# Nanobody substitutions against FliT

The target is the flagellar protein FliT from Aeromonadaceae.

Target sequence: MTPLDELSELDTRLLAALQQPDSLEPGWLDQQLARRAALLARVIEQAQVSAEQASELVARSRRVKEAAEQTRQWFADRLARMQKGRRSVKAYQNIKRNQE

Starting nanobody, numbered sequentially along the chain: QVQLVESVGGLVQPGDSLRLSCAASGPTGGIFAMAWFRQVPGKEREFVSHIRYSGKTEYADSVEGRFTISRDSAKRTVYLQMNTLAPEDTAAYYCAAKDYLSPSLESPEVYDSWGQGTLVTVSS

The predicted pose of the binder on its target:
Amino acid sequence: MTPLDELSELDTRLLAALQQPDSLEPGWLDQQLARRAALLARVIEQAQVSAEQASELVARSRRVKEAAEQTRQWFADRLARMQKGRRSVKAYQNIKRNQE
Amino acid sequence: QVQLVESVGGLVQPGDSLRLSCAASGPTGGIFAMAWFRQVPGKEREFVSHIRYSGKTEYADSVEGRFTISRDSAKRTVYLQMNTLAPEDTAAYYCAAKDYLSPSLESPEVYDSWGQGTLVTVSS
């Protein structure tokens, strides 16, 4: 399997997985993006892609980056909601305890 | 962490068929590939088959044509259909899952999650 084929397979998996971010561990995405960067560097270094393949790769890379950013925002928003929820529960518990 | 639970194996006669299943749970959205390995006591784990997220499959030479790996539509359960079983197929069968791309999926070292295994015995 060539590095270009491996990169295409990785991107297909990434784009499918990023449609359901609630099924992912937060560290999974960063790990896959690091692997993608290494694989992309090998593709560029080998310089064995047609103009059509290069154009498709640029377009796909833009989609991957956009999906990854949306996923990171999803995790950040979820973490913020969980932290607010914890503070709200603790505040309610403190109020109840003080009223007793 | 992904957790894997294999179905109960069994004791069968030579020439019989048996179907194993393995259900994945937890953060399964990151699974890239799932596989079956087997182990005879005192021996190393031996690759049996894998299925990639894309649907691409590979088989060990010793089982190709007799065993078929497949998965459900949600891609969280994999199956191993074992036909024409022989005494040489007697082993503990393990399900495995991998959460990143790797050039080799036939080596047990590259898999991140494992089931506890299920025994298949083919009488002699």

All structures and binding outcomes here are computed predictions, and none has been measured.

## Glu for Asp99, Asp for Leu101

Q: What do glutamate in place of Asp99 and aspartate in place of Leu101 do in the nanobody's CDR3?

A: They are predicted to weaken binding. Asp99 makes backbone hydrogen bonds with FliT's Trp28 and Gln32, and Leu101 rests against its Glu6 and Leu10. The variant has no reliable pose, but an acid beside Glu6 may be repelled.

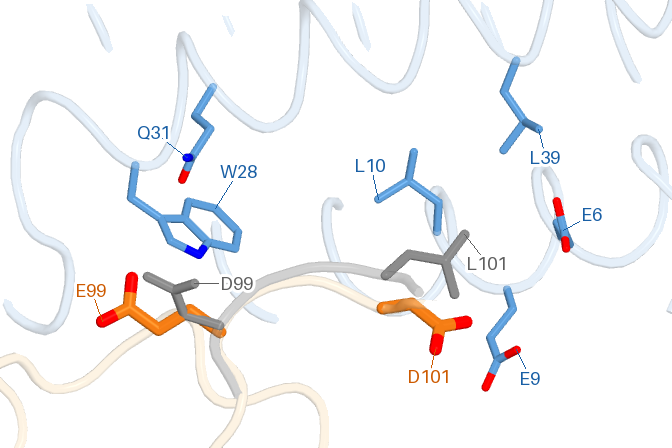
Glu99 and Asp101 on the earlier pose near FliT's Glu6, Leu10 and Trp28, with old side chains gray, new ones orange and target residues blue. These views use one predicted model apiece and draw its polar contacts as dashes; a bond that most other predictions lack is treated as absent in the text.

## Tyr for Gly29, Leu for Asp99

Q: How about tyrosine in place of Gly29 in CDR1, with leucine in place of Asp99?

A: This is a poorer predicted binder than the start. Gly29 makes backbone hydrogen bonds with FliT's Arg13 and Ser23. The variant cannot be placed with confidence, and either substitution could be responsible.

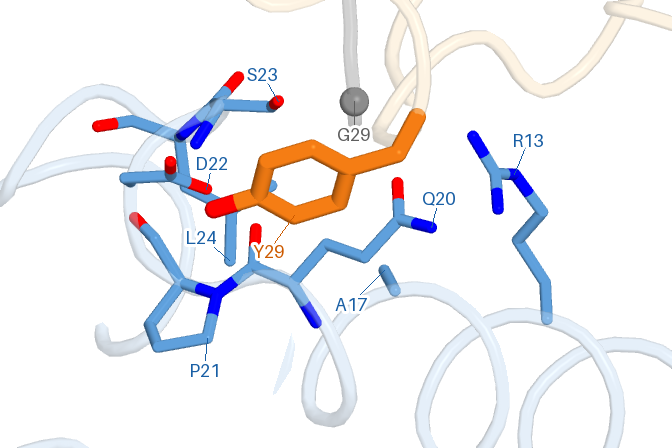
Tyr29 on the earlier pose near FliT's Arg13 and Ser23.

## Tyr for Phe32, Glu for Tyr100

Q: What follows from tyrosine in place of Phe32 in CDR1 and glutamate in place of Tyr100 in CDR3?

A: Binding is expected to be weaker than at the start. The original rings lie against FliT's Arg13 and Arg35, respectively. No dependable pose emerges to show which substitution matters.

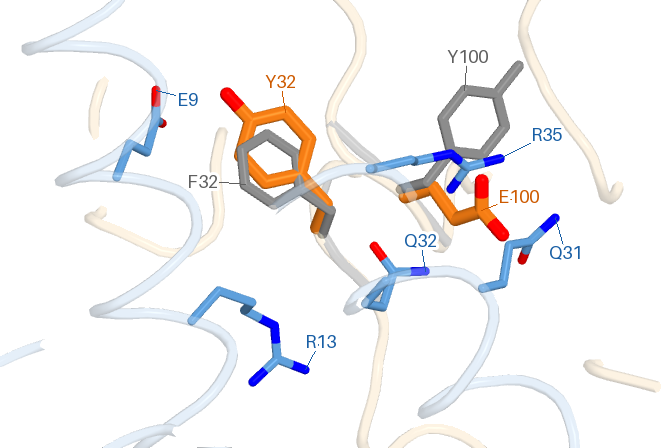
Tyr32 and Glu100 on the earlier pose near FliT's Arg13 and Arg35.

## Tyr for Gly29, Lys for Gly30

Q: Suppose CDR1 takes tyrosine in place of Gly29 and lysine in place of Gly30?

A: The pair is predicted to strengthen binding, and this variant becomes the current lead. The glycines offer only backbone contacts. Tyr29 keeps the bond to FliT's Arg13, packs against Ser23, Leu24 and Trp28, and hydrogen-bonds to the backbone of Glu25. Lys30 trades a backbone bond with Trp28 for packing against it and a salt bridge to Glu25. Both plausibly help by filling out this patch.

Elsewhere, the binder's Gln1 and Pro27 leave Glu25, and its Thr28 gains a backbone bond to Arg13. Its Arg52 loses a salt bridge to FliT's Glu9 but reaches Met1, while its Tyr53 reaches Thr12.

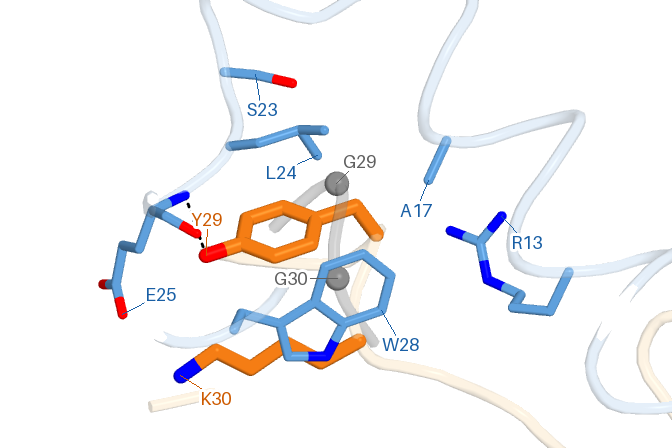
Tyr29 and Lys30 beside FliT's Arg13, Ser23, Leu24, Glu25 and Trp28.

## Phe for Tyr53

Q: Does phenylalanine in place of Tyr53 in CDR2 make a difference?

A: It gives a better predicted binder and takes over as the current lead. Either ring sits against FliT's Thr12, Arg13 and Ala16, and the binder's Thr28 loses its bond to Arg13. These contacts do not explain the gain, though shedding a hydroxyl may make the ring easier to bury.

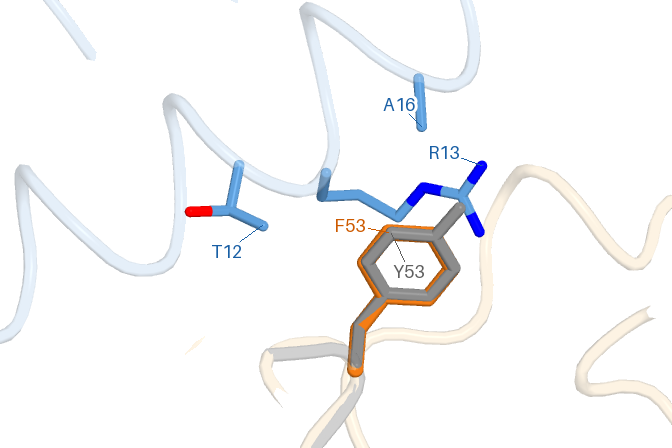
Phe53 beside FliT's Thr12, Arg13 and Ala16.

## Met for Phe32, Met for Arg52

Q: What about methionine in place of both Phe32 and CDR2's Arg52?

A: The variant is expected to be a weaker binder than the current lead. Phe32 touches FliT's Leu10, Arg13 and Gln32, and Met32 misses Gln32. Met52 still meets Met1 and Glu9, but cannot form the salt bridge to Glu9 that Arg52 shows in this comparison. Either loss could matter.

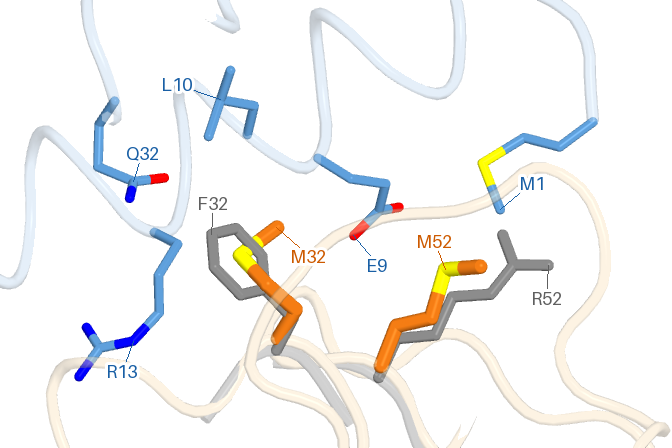
Met32 and Met52 among FliT's Met1, Glu9, Leu10, Arg13 and Gln32.

## Leu for Asp99

Q: What does leucine in place of Asp99 do alone?

A: Predicted binding weakens sharply. In the current lead, Asp99 only grazes FliT's Arg35, yet the variant has no reliable pose. Direct contacts explain little; the aspartate may support the shape of CDR3.

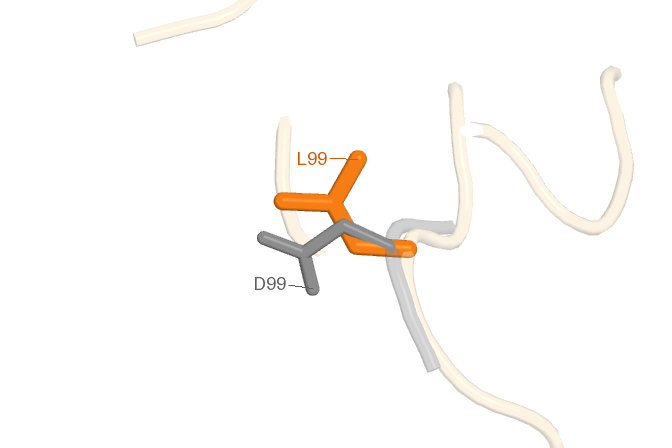
Leu99 on the earlier pose, with no target residue close enough to draw.

## Lys for Leu101, Lys for Ser102

Q: How does CDR3 fare with lysine in place of both Leu101 and Ser102?

A: The result is a much poorer predicted binder. Leu101 lies against FliT's Glu6 and Glu9, and Ser102 brushes Met1. Lysines might seem suited to those acids, but no convincing pose results, perhaps because leucine's fit matters more than charge.

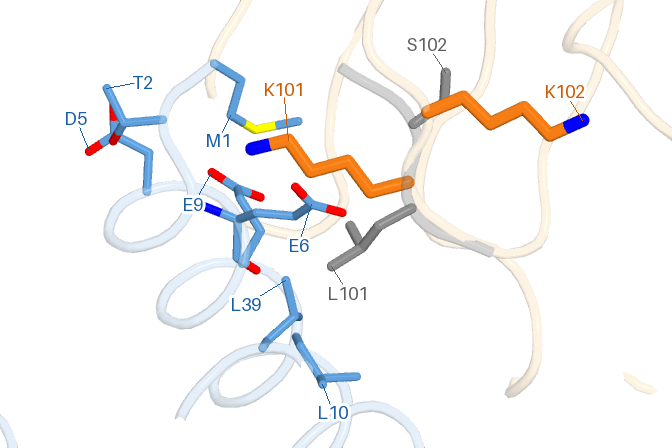
Lys101 and Lys102 on the earlier pose near FliT's Met1, Glu6 and Glu9.

## Gly for Phe32

Q: What happens with glycine in place of Phe32?

A: It is predicted to weaken binding greatly. The ring that meets FliT's Leu10, Arg13 and Gln32 is gone, and the pose becomes uncertain. Glycine probably leaves a gap and loosens CDR1.

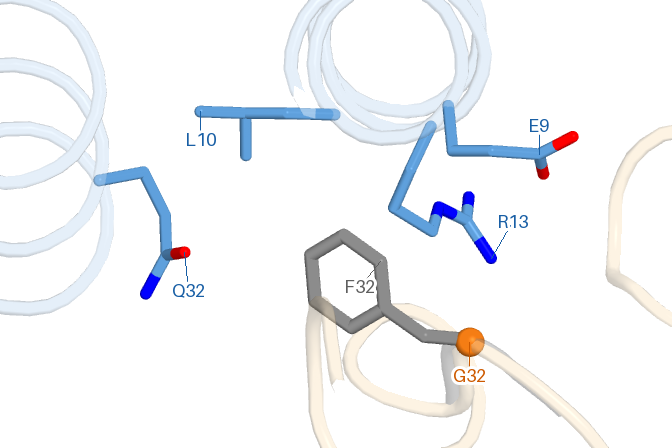
Gly32 on the earlier pose near FliT's Leu10, Arg13 and Gln32.

## Asp for Ser104

Q: Does aspartate in place of Ser104 in CDR3 matter?

A: A far weaker binder is expected. Neither residue holds a steady contact with FliT, but the pose shifts. The effect may be indirect, through loop shape or charge.

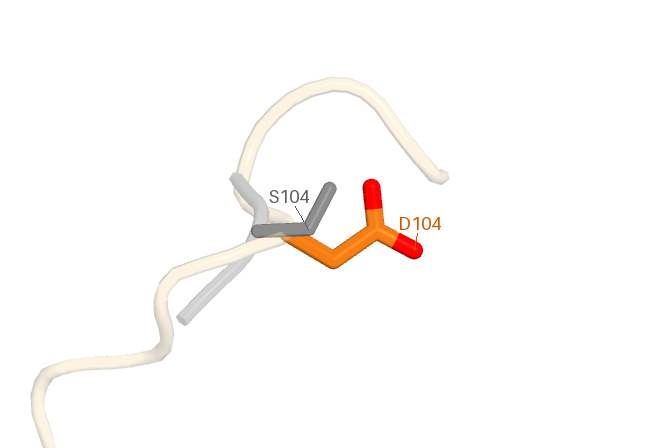
Asp104 with the old binder laid onto the new pose and no target residue close enough to draw.

## Pro for Ser54

Q: And proline in place of Ser54 in CDR2?

A: Predicted binding falls steeply. Ser54 hydrogen-bonds to FliT's Glu9, whereas proline cannot donate a hydrogen bond and restricts the backbone. Either property could explain why no trustworthy pose is found.

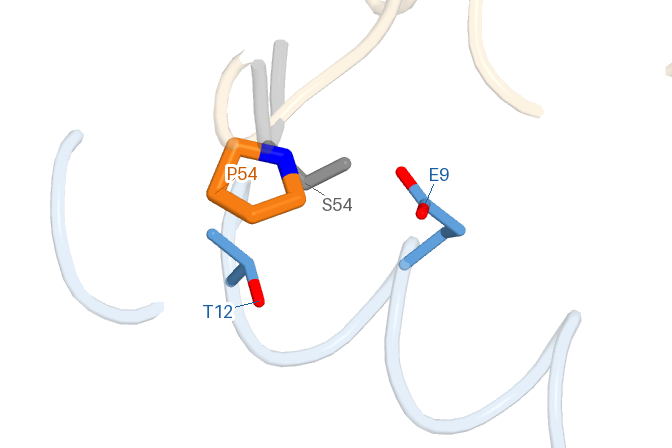
Pro54 on the earlier pose near FliT's Glu9 and Thr12.

## Pro for Phe32, Arg for Leu101

Q: What comes of proline in place of Phe32 with arginine in place of Leu101?

A: Together they are predicted to weaken binding severely. The variant gives up both the ring against FliT's Leu10, Arg13 and Gln32 and the leucine against Glu6 and Glu9. With no reliable pose, their effects cannot be separated.

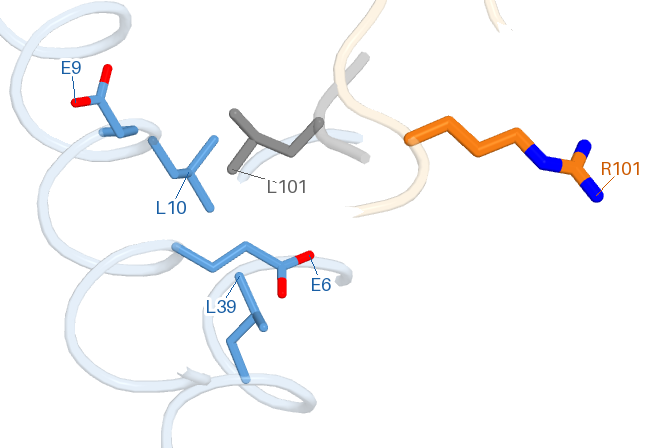
Arg101 on the earlier pose near FliT's Glu6, Glu9 and Leu10.

## Asn for Tyr29, Ile for Arg52

Q: What if we put asparagine in place of Tyr29 and isoleucine in place of Arg52?

A: We get a far poorer predicted binder. Asparagine is probably too small to cover FliT's Ser23, Leu24 and Trp28 as tyrosine does, and isoleucine has no charge to offer Glu9. The pose is uncertain, so both explanations are tentative.

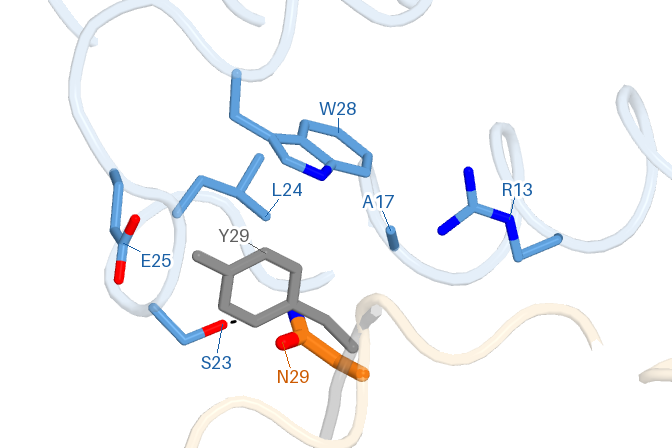
Asn29 near FliT's Ser23, Leu24, Glu25 and Trp28.

## Arg for Lys56, Glu for Tyr100

Q: What is the effect of arginine in place of Lys56 in CDR2, with glutamate in place of Tyr100?

A: This variant is expected to be a stronger binder and becomes the current lead. Lys56 scarcely reaches FliT's Glu9, while Arg56 forms a salt bridge with Asp5. Glu100 turns packing against FliT's Arg35 into a salt bridge. Both charge pairs may contribute. Glu100 also appears in the earlier, weaker predicted binder with Tyr32, so its context evidently matters.

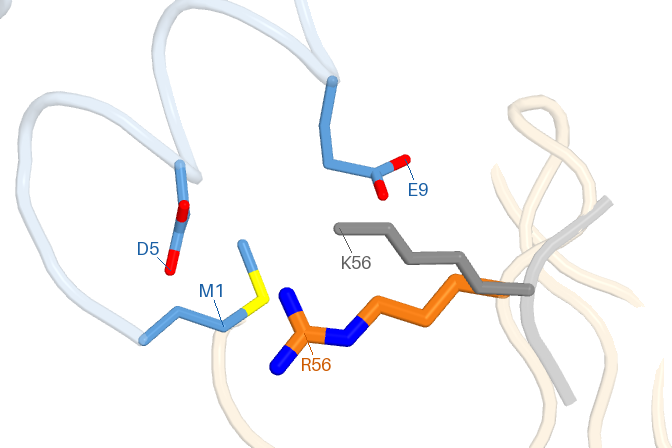
Arg56 near FliT's Met1, Asp5 and Glu9.

## Asp for Ser107

Q: What does aspartate in place of Ser107 in CDR3 bring?

A: Predicted binding is essentially unchanged, and the current lead stays. Neither side chain makes lasting contact with FliT, so the new charge presumably finds no partner there.

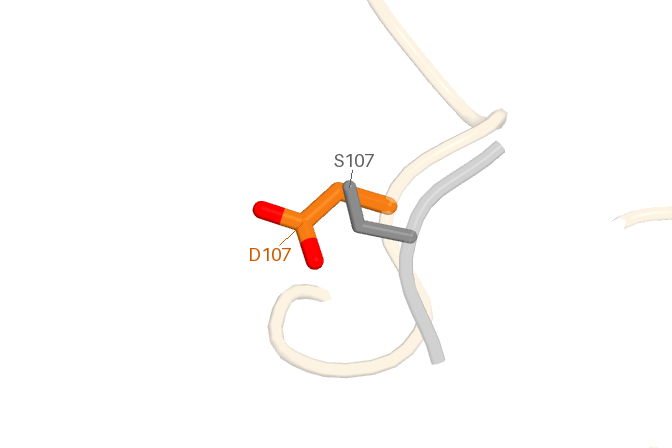
Asp107, with no target residue close enough to draw.

## Asn for Ser54, Lys for Arg56

Q: How do asparagine in place of Ser54 and lysine in place of Arg56 compare?

A: They make a much weaker predicted binder. Ser54 bonds to FliT's Glu9 and Arg56 to Asp5, and the variant has no dependable pose. Earlier leads accommodate Lys56, which casts suspicion on Asn54 without isolating it.

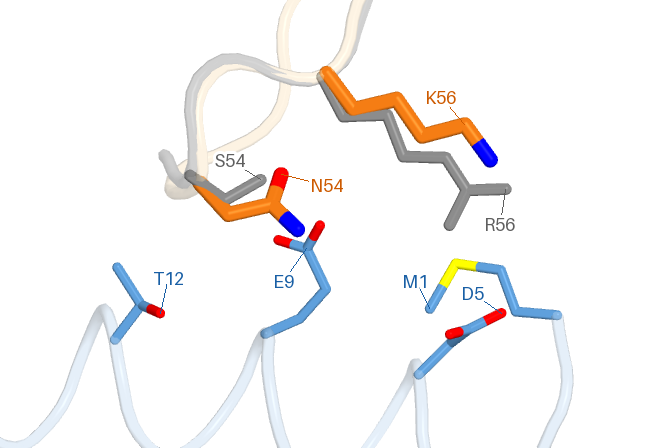
Asn54 and Lys56 on the earlier pose near FliT's Asp5 and Glu9.

## Leu for Arg52

Q: What about leucine in place of Arg52?

A: It is predicted to weaken binding considerably. Both residues rest against FliT's Met1 and Glu9, with no salt bridge here, so the contacts do not explain the drop. Arginine's positive charge may still suit this acidic surface.

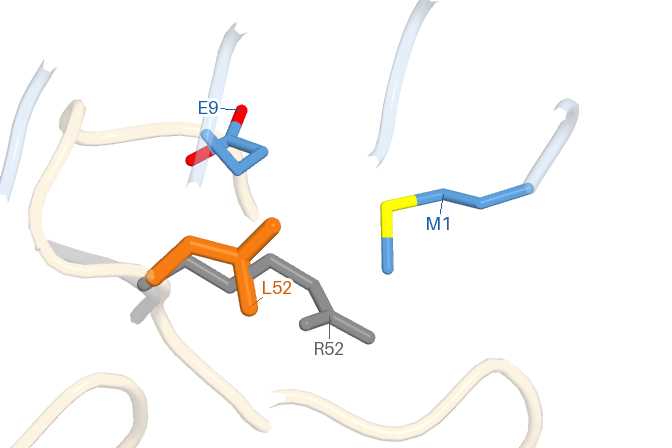
Leu52 beside FliT's Met1 and Glu9.

## What FliT wants from a binder

The best design carries Tyr29, Lys30, Phe53, Arg56 and Glu100. It has a confidently modelled interface and is expected to be a far stronger binder than the start.

Final sequence: QVQLVESVGGLVQPGDSLRLSCAASGPTYKIFAMAWFRQVPGKEREFVSHIRFSGRTEYADSVEGRFTISRDSAKRTVYLQMNTLAPEDTAAYYCAAKDELSPSLESPEVYDSWGQGTLVTVSS

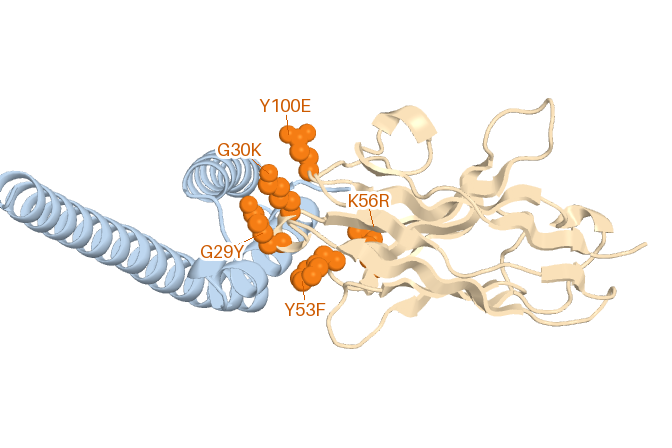
The final complex, with FliT pale blue, the nanobody pale orange and side chains that differ from the start as orange spheres.

In CDR1, the predictions favor a large aromatic at binder position 29 and lysine at 30, covering FliT's Ser23, Leu24, Glu25 and Trp28. Binder residues 28, 29 and 31 make backbone hydrogen bonds with FliT's Arg13, and phenylalanines at 32 and 53 pack against that same arginine and its neighbors.

In CDR2, they favor arginines at 52 and 56 and a small hydrogen-bond donor at 54, facing FliT's acidic Asp5 and Glu9. In CDR3, they favor leucine at 101 against FliT's Glu6 and, alongside Arg56, glutamate at 100 opposite Arg35.

They argue against removing the ring at binder position 32, making 52 hydrophobic or putting proline at 54. Every variant with a charge at 101 also fares worse, though each carries another substitution. Leucine at 99 and aspartate at 104 are best avoided too, even though those positions have little direct contact with FliT.